We start with a nanobody of 114 residues, modelled against a STAS/SEC14 domain-containing protein from Bacillales.

The target sequence is: MDKTNNLSTVKEHDLVITHLTGNISVDDVNHWYDDFISVCQPLLDNGQKFKLLVNRLPYQAEHFTVQKTWREKFFNDSLLKQCNAIAFVIESGDVMSHLKETYTSEKVQFFNDYSEAHQWITNFTAS

The starting nanobody is: QVQLQESGGGLVQAGGSLRLSCAASGSISRNDVMGWYRQAPGKQREFVAISFGRYNSVAGSVKGRFTISRDNAKNTVYLQMNSLEPEDTAVYYCNVQHKKEQYWGQGTQVTVSA

A model of the two together, with the target as the first chain:
């Protein structure tokens, strides 16, 4: 009915902004990843560090394997070694609270508002 | 191919209001990411507001003064700017993010006089 899926990735200077929003299938994750890595590849080729904003608001997995597929693609050591900071935008709730307790660090933060995430990631300075 | 048409800029006194419009045409979904950025002379372009799906968000610096809204039937996004300050003077750009592409309008000048 309503096509709300957004799989876009764009770059603003050293900030990569990627959207994985809507009712997401495994095929969507695969197509998203191909586009995502194509935007990141020039940075990887040049050894450039970058910041990452991951918008998953709203996000609903069509099947429980969708999130597993996403984790296998996203948590790639060679990509993430060049990533200085990550801001996730996700819905408030028990999942967000659990992830904040488990995965928050000075380089990885979770937000329920895009503008707050954007402000944080753009102000982040790597040491 | 997406085409963006901005309007609504101009000269206004501090404390005044303006409403910017950006109509998107071409191959665009009513639920693509649409937003506003601004660039003052000698500064980098900065995020102002974004609308995607049912979510609207504005930058902290304009919270309470600016409101973004969207008419999905017309693929148009609006920026209502109230309580304008001289520091809001900039060229305001409409932005659309669709698939792996980003589109920018030509910009509309907003000038806030003391």

Numbering runs sequentially along each chain, without an antibody scheme. Every structure and binding outcome here is computed, and none is measured.

The nanobody's CDR1 lies by the target's N-terminal loop and H19. CDR2 and nearby framework cover the target's L57, P58 and the stretch from D113 to H118. CDR3 runs along the target strand carrying S8 and V10 and reaches the helix at D35. Each mutant is built on the current lead, the best design so far, and compared with it.

## Mutant 1: positions 52, 57 and 101

We swap F to L at position 52, S to G at position 57 and E to G at position 101. The nanobody's F52 rests against target N55, L57 and Y114, its S57 hydrogen-bonds to target D113 and S115, and its E101 only grazes target V10.

This mutant is predicted to bind far less avidly than the current lead, and no reliable pose emerges. Losing the serine hydroxyl could matter, as could the floppiness of glycine, but we cannot separate the swaps.

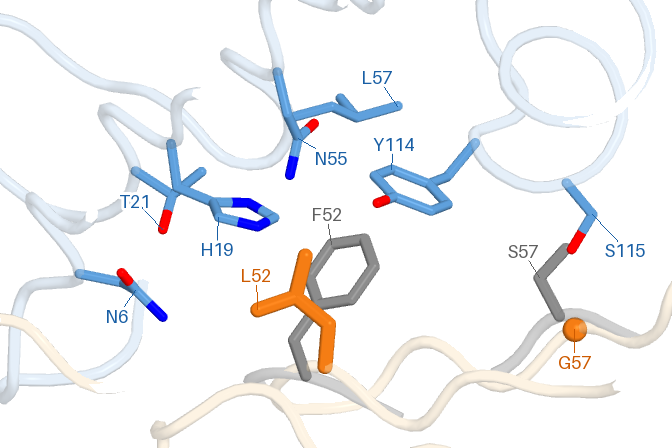
F to L at position 52 and S to G at position 57, near target L57, Y114 and S115, with old side chains gray, new ones orange and target residues blue. These views use one predicted model apiece and draw its polar contacts as dashes; the text counts only contacts that most of the models share.

## Mutant 2: positions 29 and 57

Next come S to T at position 29 and S to P at position 57. The first serine has no lasting contact, while the second hydrogen-bonds to target D113 and S115.

Per the model, binding moves sharply downward, and the placement becomes uncertain. Proline has neither a hydroxyl nor a backbone NH to donate, so position 57 is the likelier cause, though it is not tested alone.

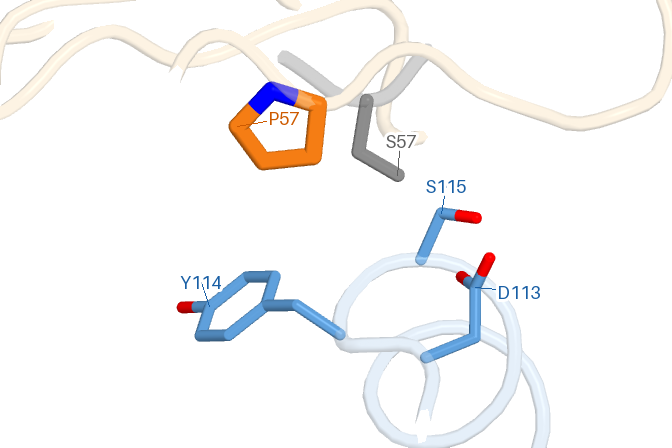
S to P at position 57, beside target D113, Y114 and S115.

## Mutant 3: position 55

Here we have Y to P at position 55. This CDR2 tyrosine leans on target L57 and P58 and hydrogen-bonds to target E91.

The variant is expected to lose affinity, and it has no dependable pose. Proline presumably cannot replace either the broad ring or the hydroxyl at its tip.

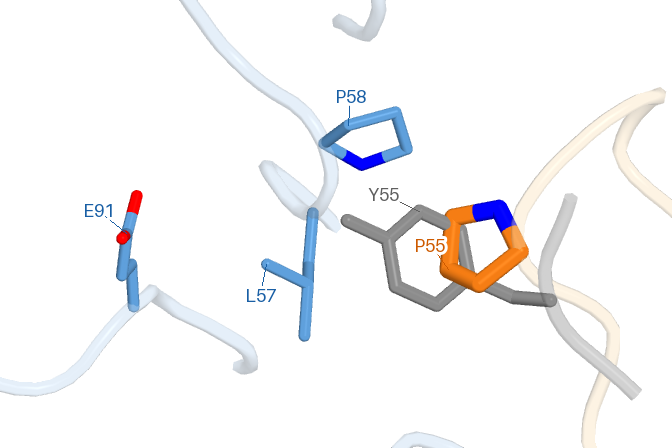
Y to P at position 55, with target L57, P58 and E91.

## Mutant 4: position 55

Now take Y to L at position 55, replacing the same tyrosine by target L57, P58 and E91.

Introduced into this nanobody, the swap severely impairs predicted binding. The model cannot place the mutant with confidence. Leucine is hydrophobic, but that seems insufficient where a flat ring with a polar tip used to sit.

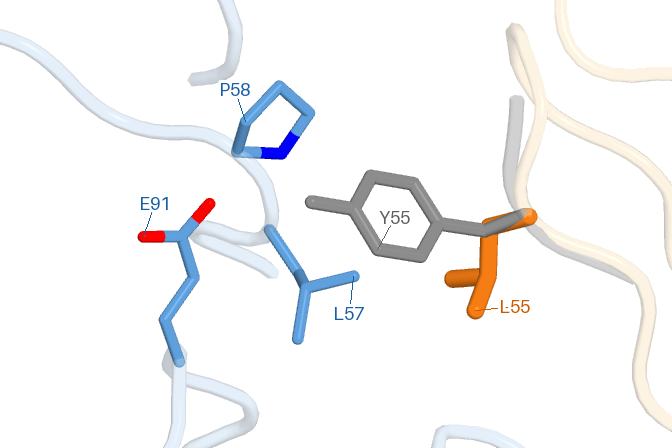
Y to L at position 55, overlaid on the earlier design's pose near target L57, P58 and E91.

## Mutant 5: positions 31 and 55

We pair N to D at position 31 with Y to V at position 55. The asparagine hydrogen-bonds to target D2 and touches T4, and the tyrosine covers target L57 and P58.

With both in place, the nanobody plausibly binds much worse, by the model's estimate, and finds no settled pose. Aspartate may repel target D2, and valine lacks tyrosine's reach. Either could be responsible.

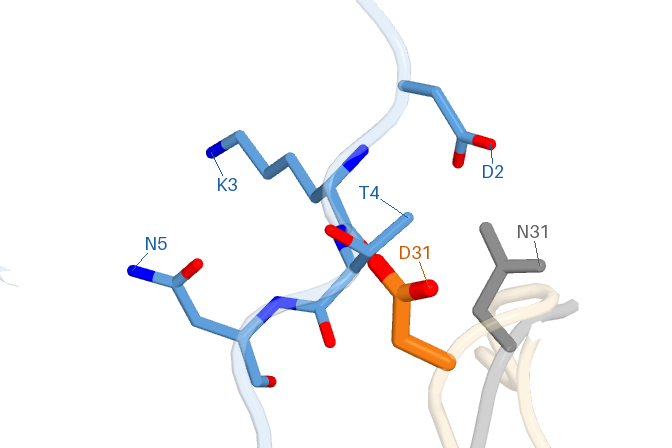
N to D at position 31, overlaid on the earlier design's pose beside target D2, K3, T4 and N5.

## Mutant 6: position 97

We turn to CDR3, with Q to T at position 97. The glutamine lies against target V10 and hydrogen-bonds to target H19.

The swap greatly weakens computed binding, leaving no trustworthy pose. Threonine is polar too, but is probably too short to put a hydrogen-bonding group where glutamine holds its amide.

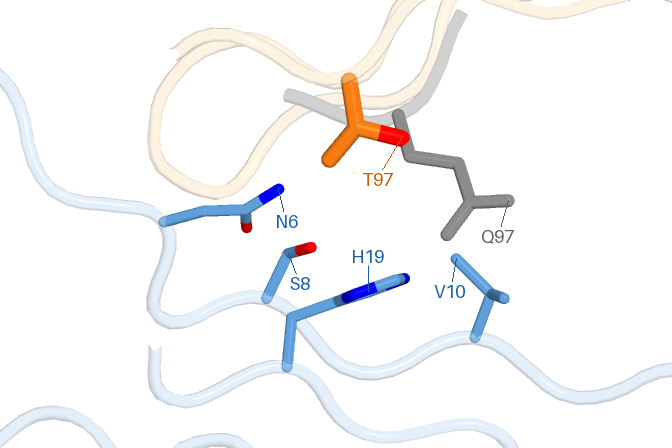
Q to T at position 97, among target N6, S8, V10 and H19.

## Mutant 7: positions 32 and 97

This mutant has D to P at position 32 and Q to R at position 97. The aspartate just brushes target N6, and the glutamine engages target V10 and H19.

The model says it should bind much less avidly than the current lead, with its position unresolved. Arginine may be too bulky or too charged for this site, or proline may distort CDR1.

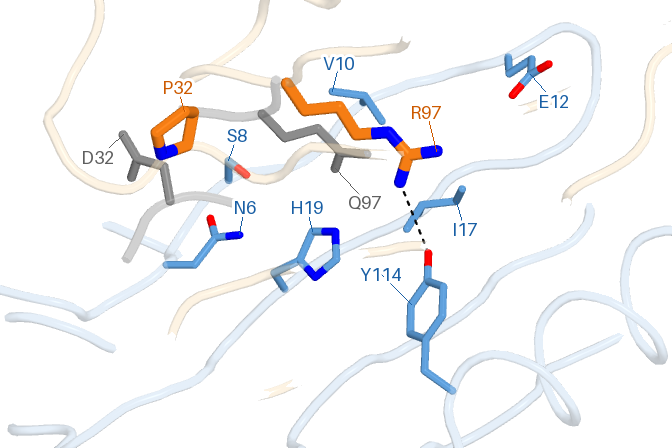
D to P at position 32 and Q to R at position 97, near target N6, V10 and H19.

## Mutant 8: position 55

Consider Y to A at position 55, again replacing the ring that contacts target L57, P58 and E91.

Predicted binding drops steeply, and no convincing pose remains. Alanine removes nearly the whole side chain, which suggests that the tyrosine itself helps anchor CDR2.

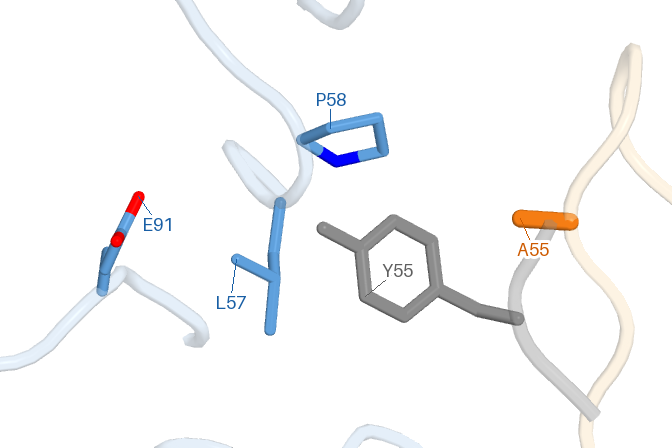
Y to A at position 55, facing target L57, P58 and E91.

## Mutant 9: positions 33 and 53

The swaps are V to P at position 33 and G to N at position 53. The valine sits against target H19, and the glycine has no regular partner.

This variant is predicted to gain affinity, and it becomes the current lead with both swaps. The nanobody's P33 keeps the H19 contact, its N53 reaches target P58, and its K99 gains a backbone hydrogen bond with target T9. Proline may steady CDR1 while asparagine adds contact surface, but neither can take the credit alone.

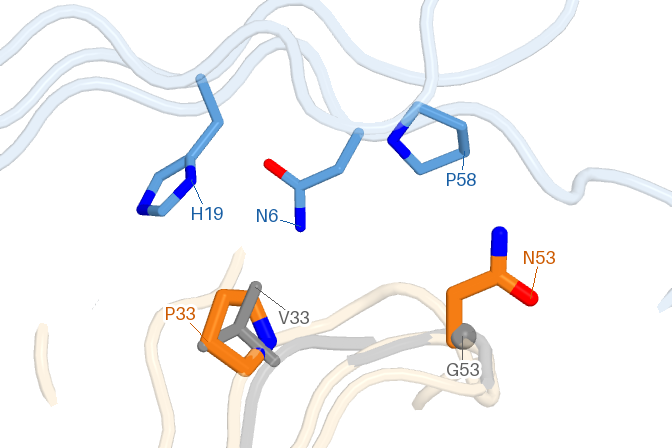
V to P at position 33 and G to N at position 53, with target N6, H19 and P58.

## Mutant 10: position 100

Next is K to H at position 100, where the lysine rests against target D35.

In this nanobody, the swap improves modelled binding, so we carry it forward. Histidine stays against D35 and now hydrogen-bonds to it, although the backbone bond between nanobody K99 and target T9 disappears. A donor well placed for that carboxylate seems to count for more than lysine's charge alone.

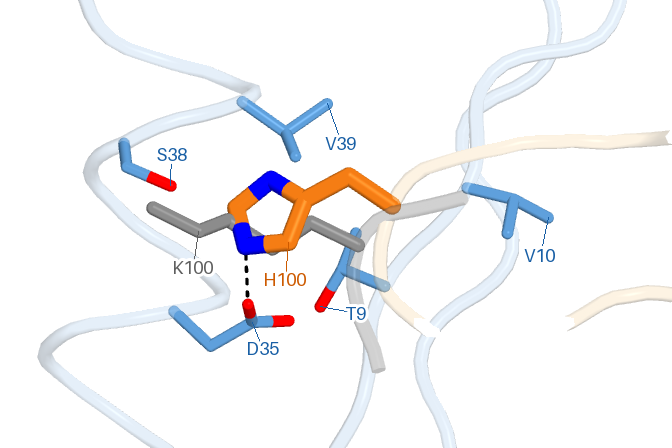
K to H at position 100, near target D35, S38 and V39.

## Mutant 11: positions 55 and 97

We combine Y to W at position 55 with Q to E at position 97. In the current lead, the tyrosine contacts target L57 and Y114 and hydrogen-bonds to the Y114 backbone. The glutamine still meets target V10 and H19.

On the computed evidence, this mutant plausibly binds far worse, and its pose is unreliable. Tryptophan lacks the hydroxyl, while glutamate replaces an amide with a charged group that cannot normally donate a hydrogen bond. Both may contribute.

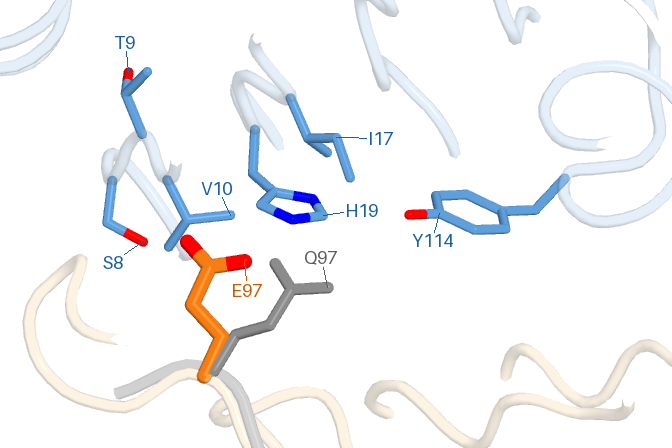
Q to E at position 97, overlaid on the earlier design's pose near target S8, V10 and H19.

## Mutant 12: position 55

Now we make Y to W at position 55 alone, replacing the tyrosine that contacts target L57 and Y114.

The swap weakens predicted binding. Tryptophan lies on target L57 and P58 but gives up Y114, including the backbone hydrogen bond. Elsewhere, hydrogen bonds to target K11 and E12 change partners. A larger ring apparently does not make up for the hydroxyl. The drop is smaller than in mutant 11, suggesting that glutamate at position 97 adds its own cost.

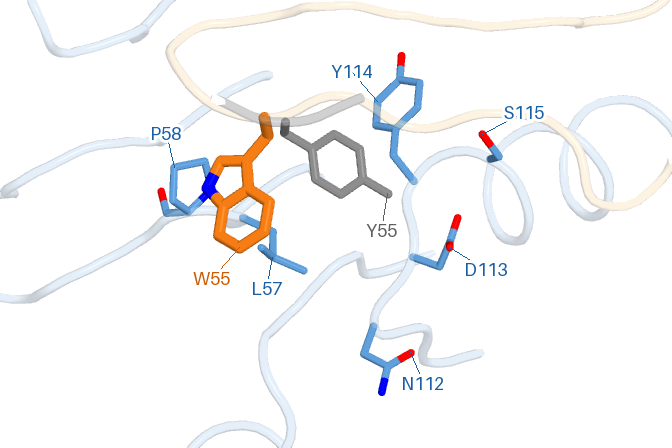
Y to W at position 55, with target L57, P58 and Y114.

## Mutant 13: positions 54, 55 and 97

Here R to T at position 54 joins Y to W at position 55 and Q to E at position 97. The arginine has no persistent contact. The tyrosine meets target L57 and Y114, and the glutamine meets target V10 and H19.

We expect much less avid binding than the current lead's, and the model offers no firm pose. This resembles mutant 11, so threonine evidently does not rescue the other swaps.

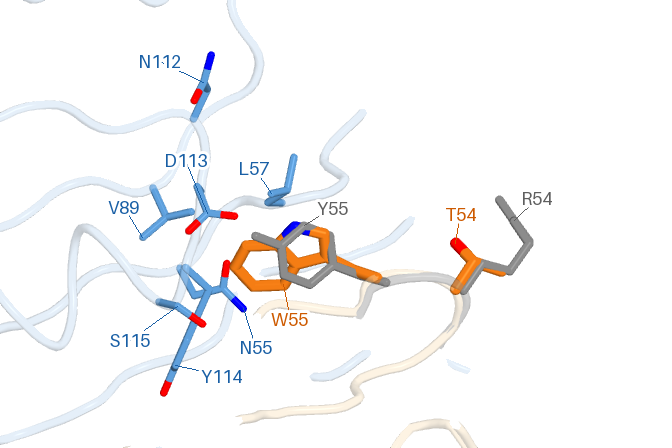
R to T at position 54 and Y to W at position 55, overlaid on the earlier design's pose near target L57, D113 and Y114.

## Mutant 14: position 57

We try S to R at position 57. This serine hydrogen-bonds to target D113 and to both the side chain and backbone of target S115.

Per the model, binding falls a long way, and the docking becomes uncertain. Arginine might seem a natural partner for D113, but this close-range network probably needs a small hydroxyl. That would also fit the mutants carrying glycine or proline here.

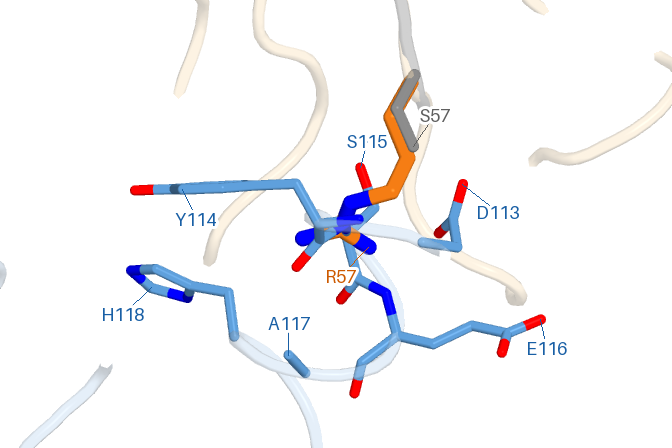
S to R at position 57, beside target D113, S115 and H118.

## Mutant 15: positions 33 and 55

The swaps are P to S at position 33 and Y to F at position 55. The proline lightly touches target N6 and H19, and the tyrosine contacts target L57 and hydrogen-bonds to the Y114 backbone.

This variant is predicted to lose a great deal of affinity. Serine holds no steady contact, and phenylalanine, like tryptophan, settles on target L57 and P58 without Y114. The missing hydroxyl is again a suspect, although a looser CDR1 could share the blame.

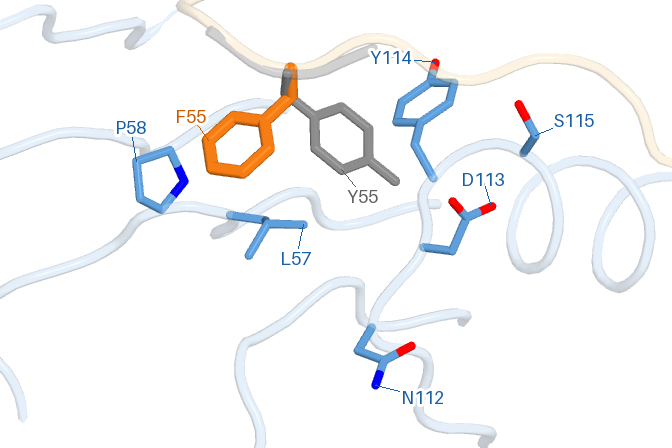
Y to F at position 55, with target L57, P58 and Y114.

## Mutant 16: positions 100, 101 and 102

We make H to R at position 100, E to M at position 101 and Q to V at position 102. The histidine hydrogen-bonds to target D35, and the glutamate skims target V10. The glutamine touches V10 and hydrogen-bonds to the backbone of target K11.

Together, the swaps improve computed binding, and all pass into the current lead. Arginine forms a salt bridge with target D35, hydrogen-bonds to S38 and lies against V39. Methionine hardly touches target V10, while valine contacts V10 and E12. Hydrogen bonds from nanobody Y37 to target E12 and from nanobody S57 to the target's S115 backbone are lost. Arginine's reach and charge offer an attractive explanation, but its share is not isolated.

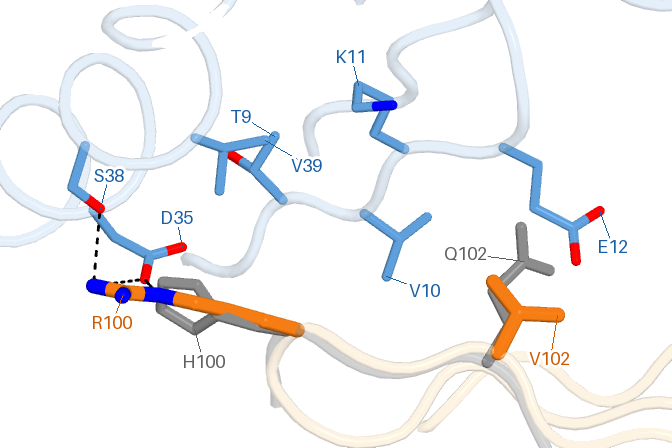
H to R at position 100 and Q to V at position 102, near target V10, E12, D35, S38 and V39.

## Mutant 17: position 52

Now comes F to I at position 52. In the current lead, this phenylalanine rests on target Y114.

With isoleucine in place, the nanobody plausibly binds better, according to the model, and we keep the swap. Isoleucine contacts target P58 instead. The nanobody's Y55 also gains P58, its N31 reaches target N5, and its S57 recovers the bond to the target's S115 backbone. In exchange, nanobody Y55 loses a hydrogen bond to target D113, and nanobody V102 leaves target E12.

A smaller side chain may let CDR2 settle more snugly. Leucine appeared here only alongside other swaps, so we cannot say whether isoleucine's particular shape matters.

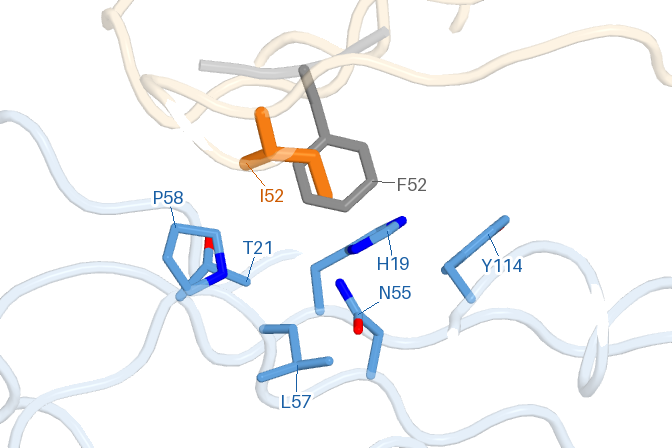
F to I at position 52, among target L57, P58 and Y114.

## Mutant 18: positions 31 and 55

We pair N to G at position 31 with Y to W at position 55. The asparagine touches target T4 and N5 and hydrogen-bonds with T4 and T21. The tyrosine covers target L57, P58 and Y114, bonding to the Y114 backbone.

The pair strongly weakens predicted binding. Glycine makes only a backbone hydrogen bond to target N6, and tryptophan again keeps L57 and P58 but loses Y114. Both loops probably give up some grip.

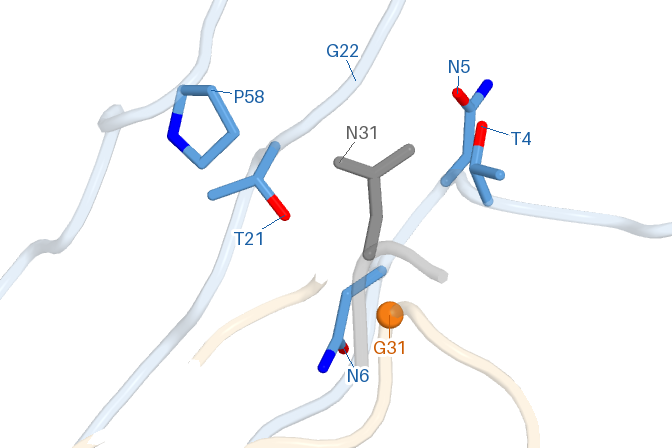
N to G at position 31, beside target T4, N5, N6 and T21.

## What this target asks of a binder

The best design overall is mutant 17, with a confidently modelled interface and far better predicted binding than the start. It carries V to P at position 33, F to I at 52, G to N at 53, K to R at 100, E to M at 101 and Q to V at 102.

Its sequence is: QVQLQESGGGLVQAGGSLRLSCAASGSISRNDPMGWYRQAPGKQREFVAISINRYNSVAGSVKGRFTISRDNAKNTVYLQMNSLEPEDTAVYYCNVQHKRMVYWGQGTQVTVSA

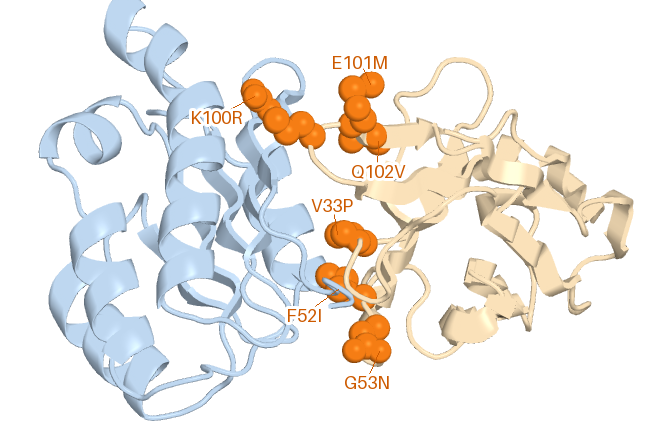
The whole final complex, with the target pale blue, the nanobody pale orange and side chains that differ from the start as orange spheres.

In CDR2, the predictions favor tyrosine at position 55, with its ring on target L57 and P58 and a hydrogen bond to the Y114 backbone. They favor a small hydroxyl at 57 for target D113 and S115, and isoleucine over phenylalanine at 52. The nanobody's F47 and I50 also cover target Y114, though neither is varied.

In CDR3, they favor glutamine's long, neutral amide at 97, which ends up hydrogen-bonding to target S8 and lying against V10. Position 100 suits a donor that reaches target D35, and the best design uses arginine, with valine at 102 against target V10. In CDR1, they support asparagine at 31 by the target's N-terminal loop and proline at 33 against target H19, though only from combined swaps.

The predictions argue against replacing the tyrosine at 55, even with another aromatic, against bulk or a lost hydroxyl at 57, and against shortening or charging the side chain at 97.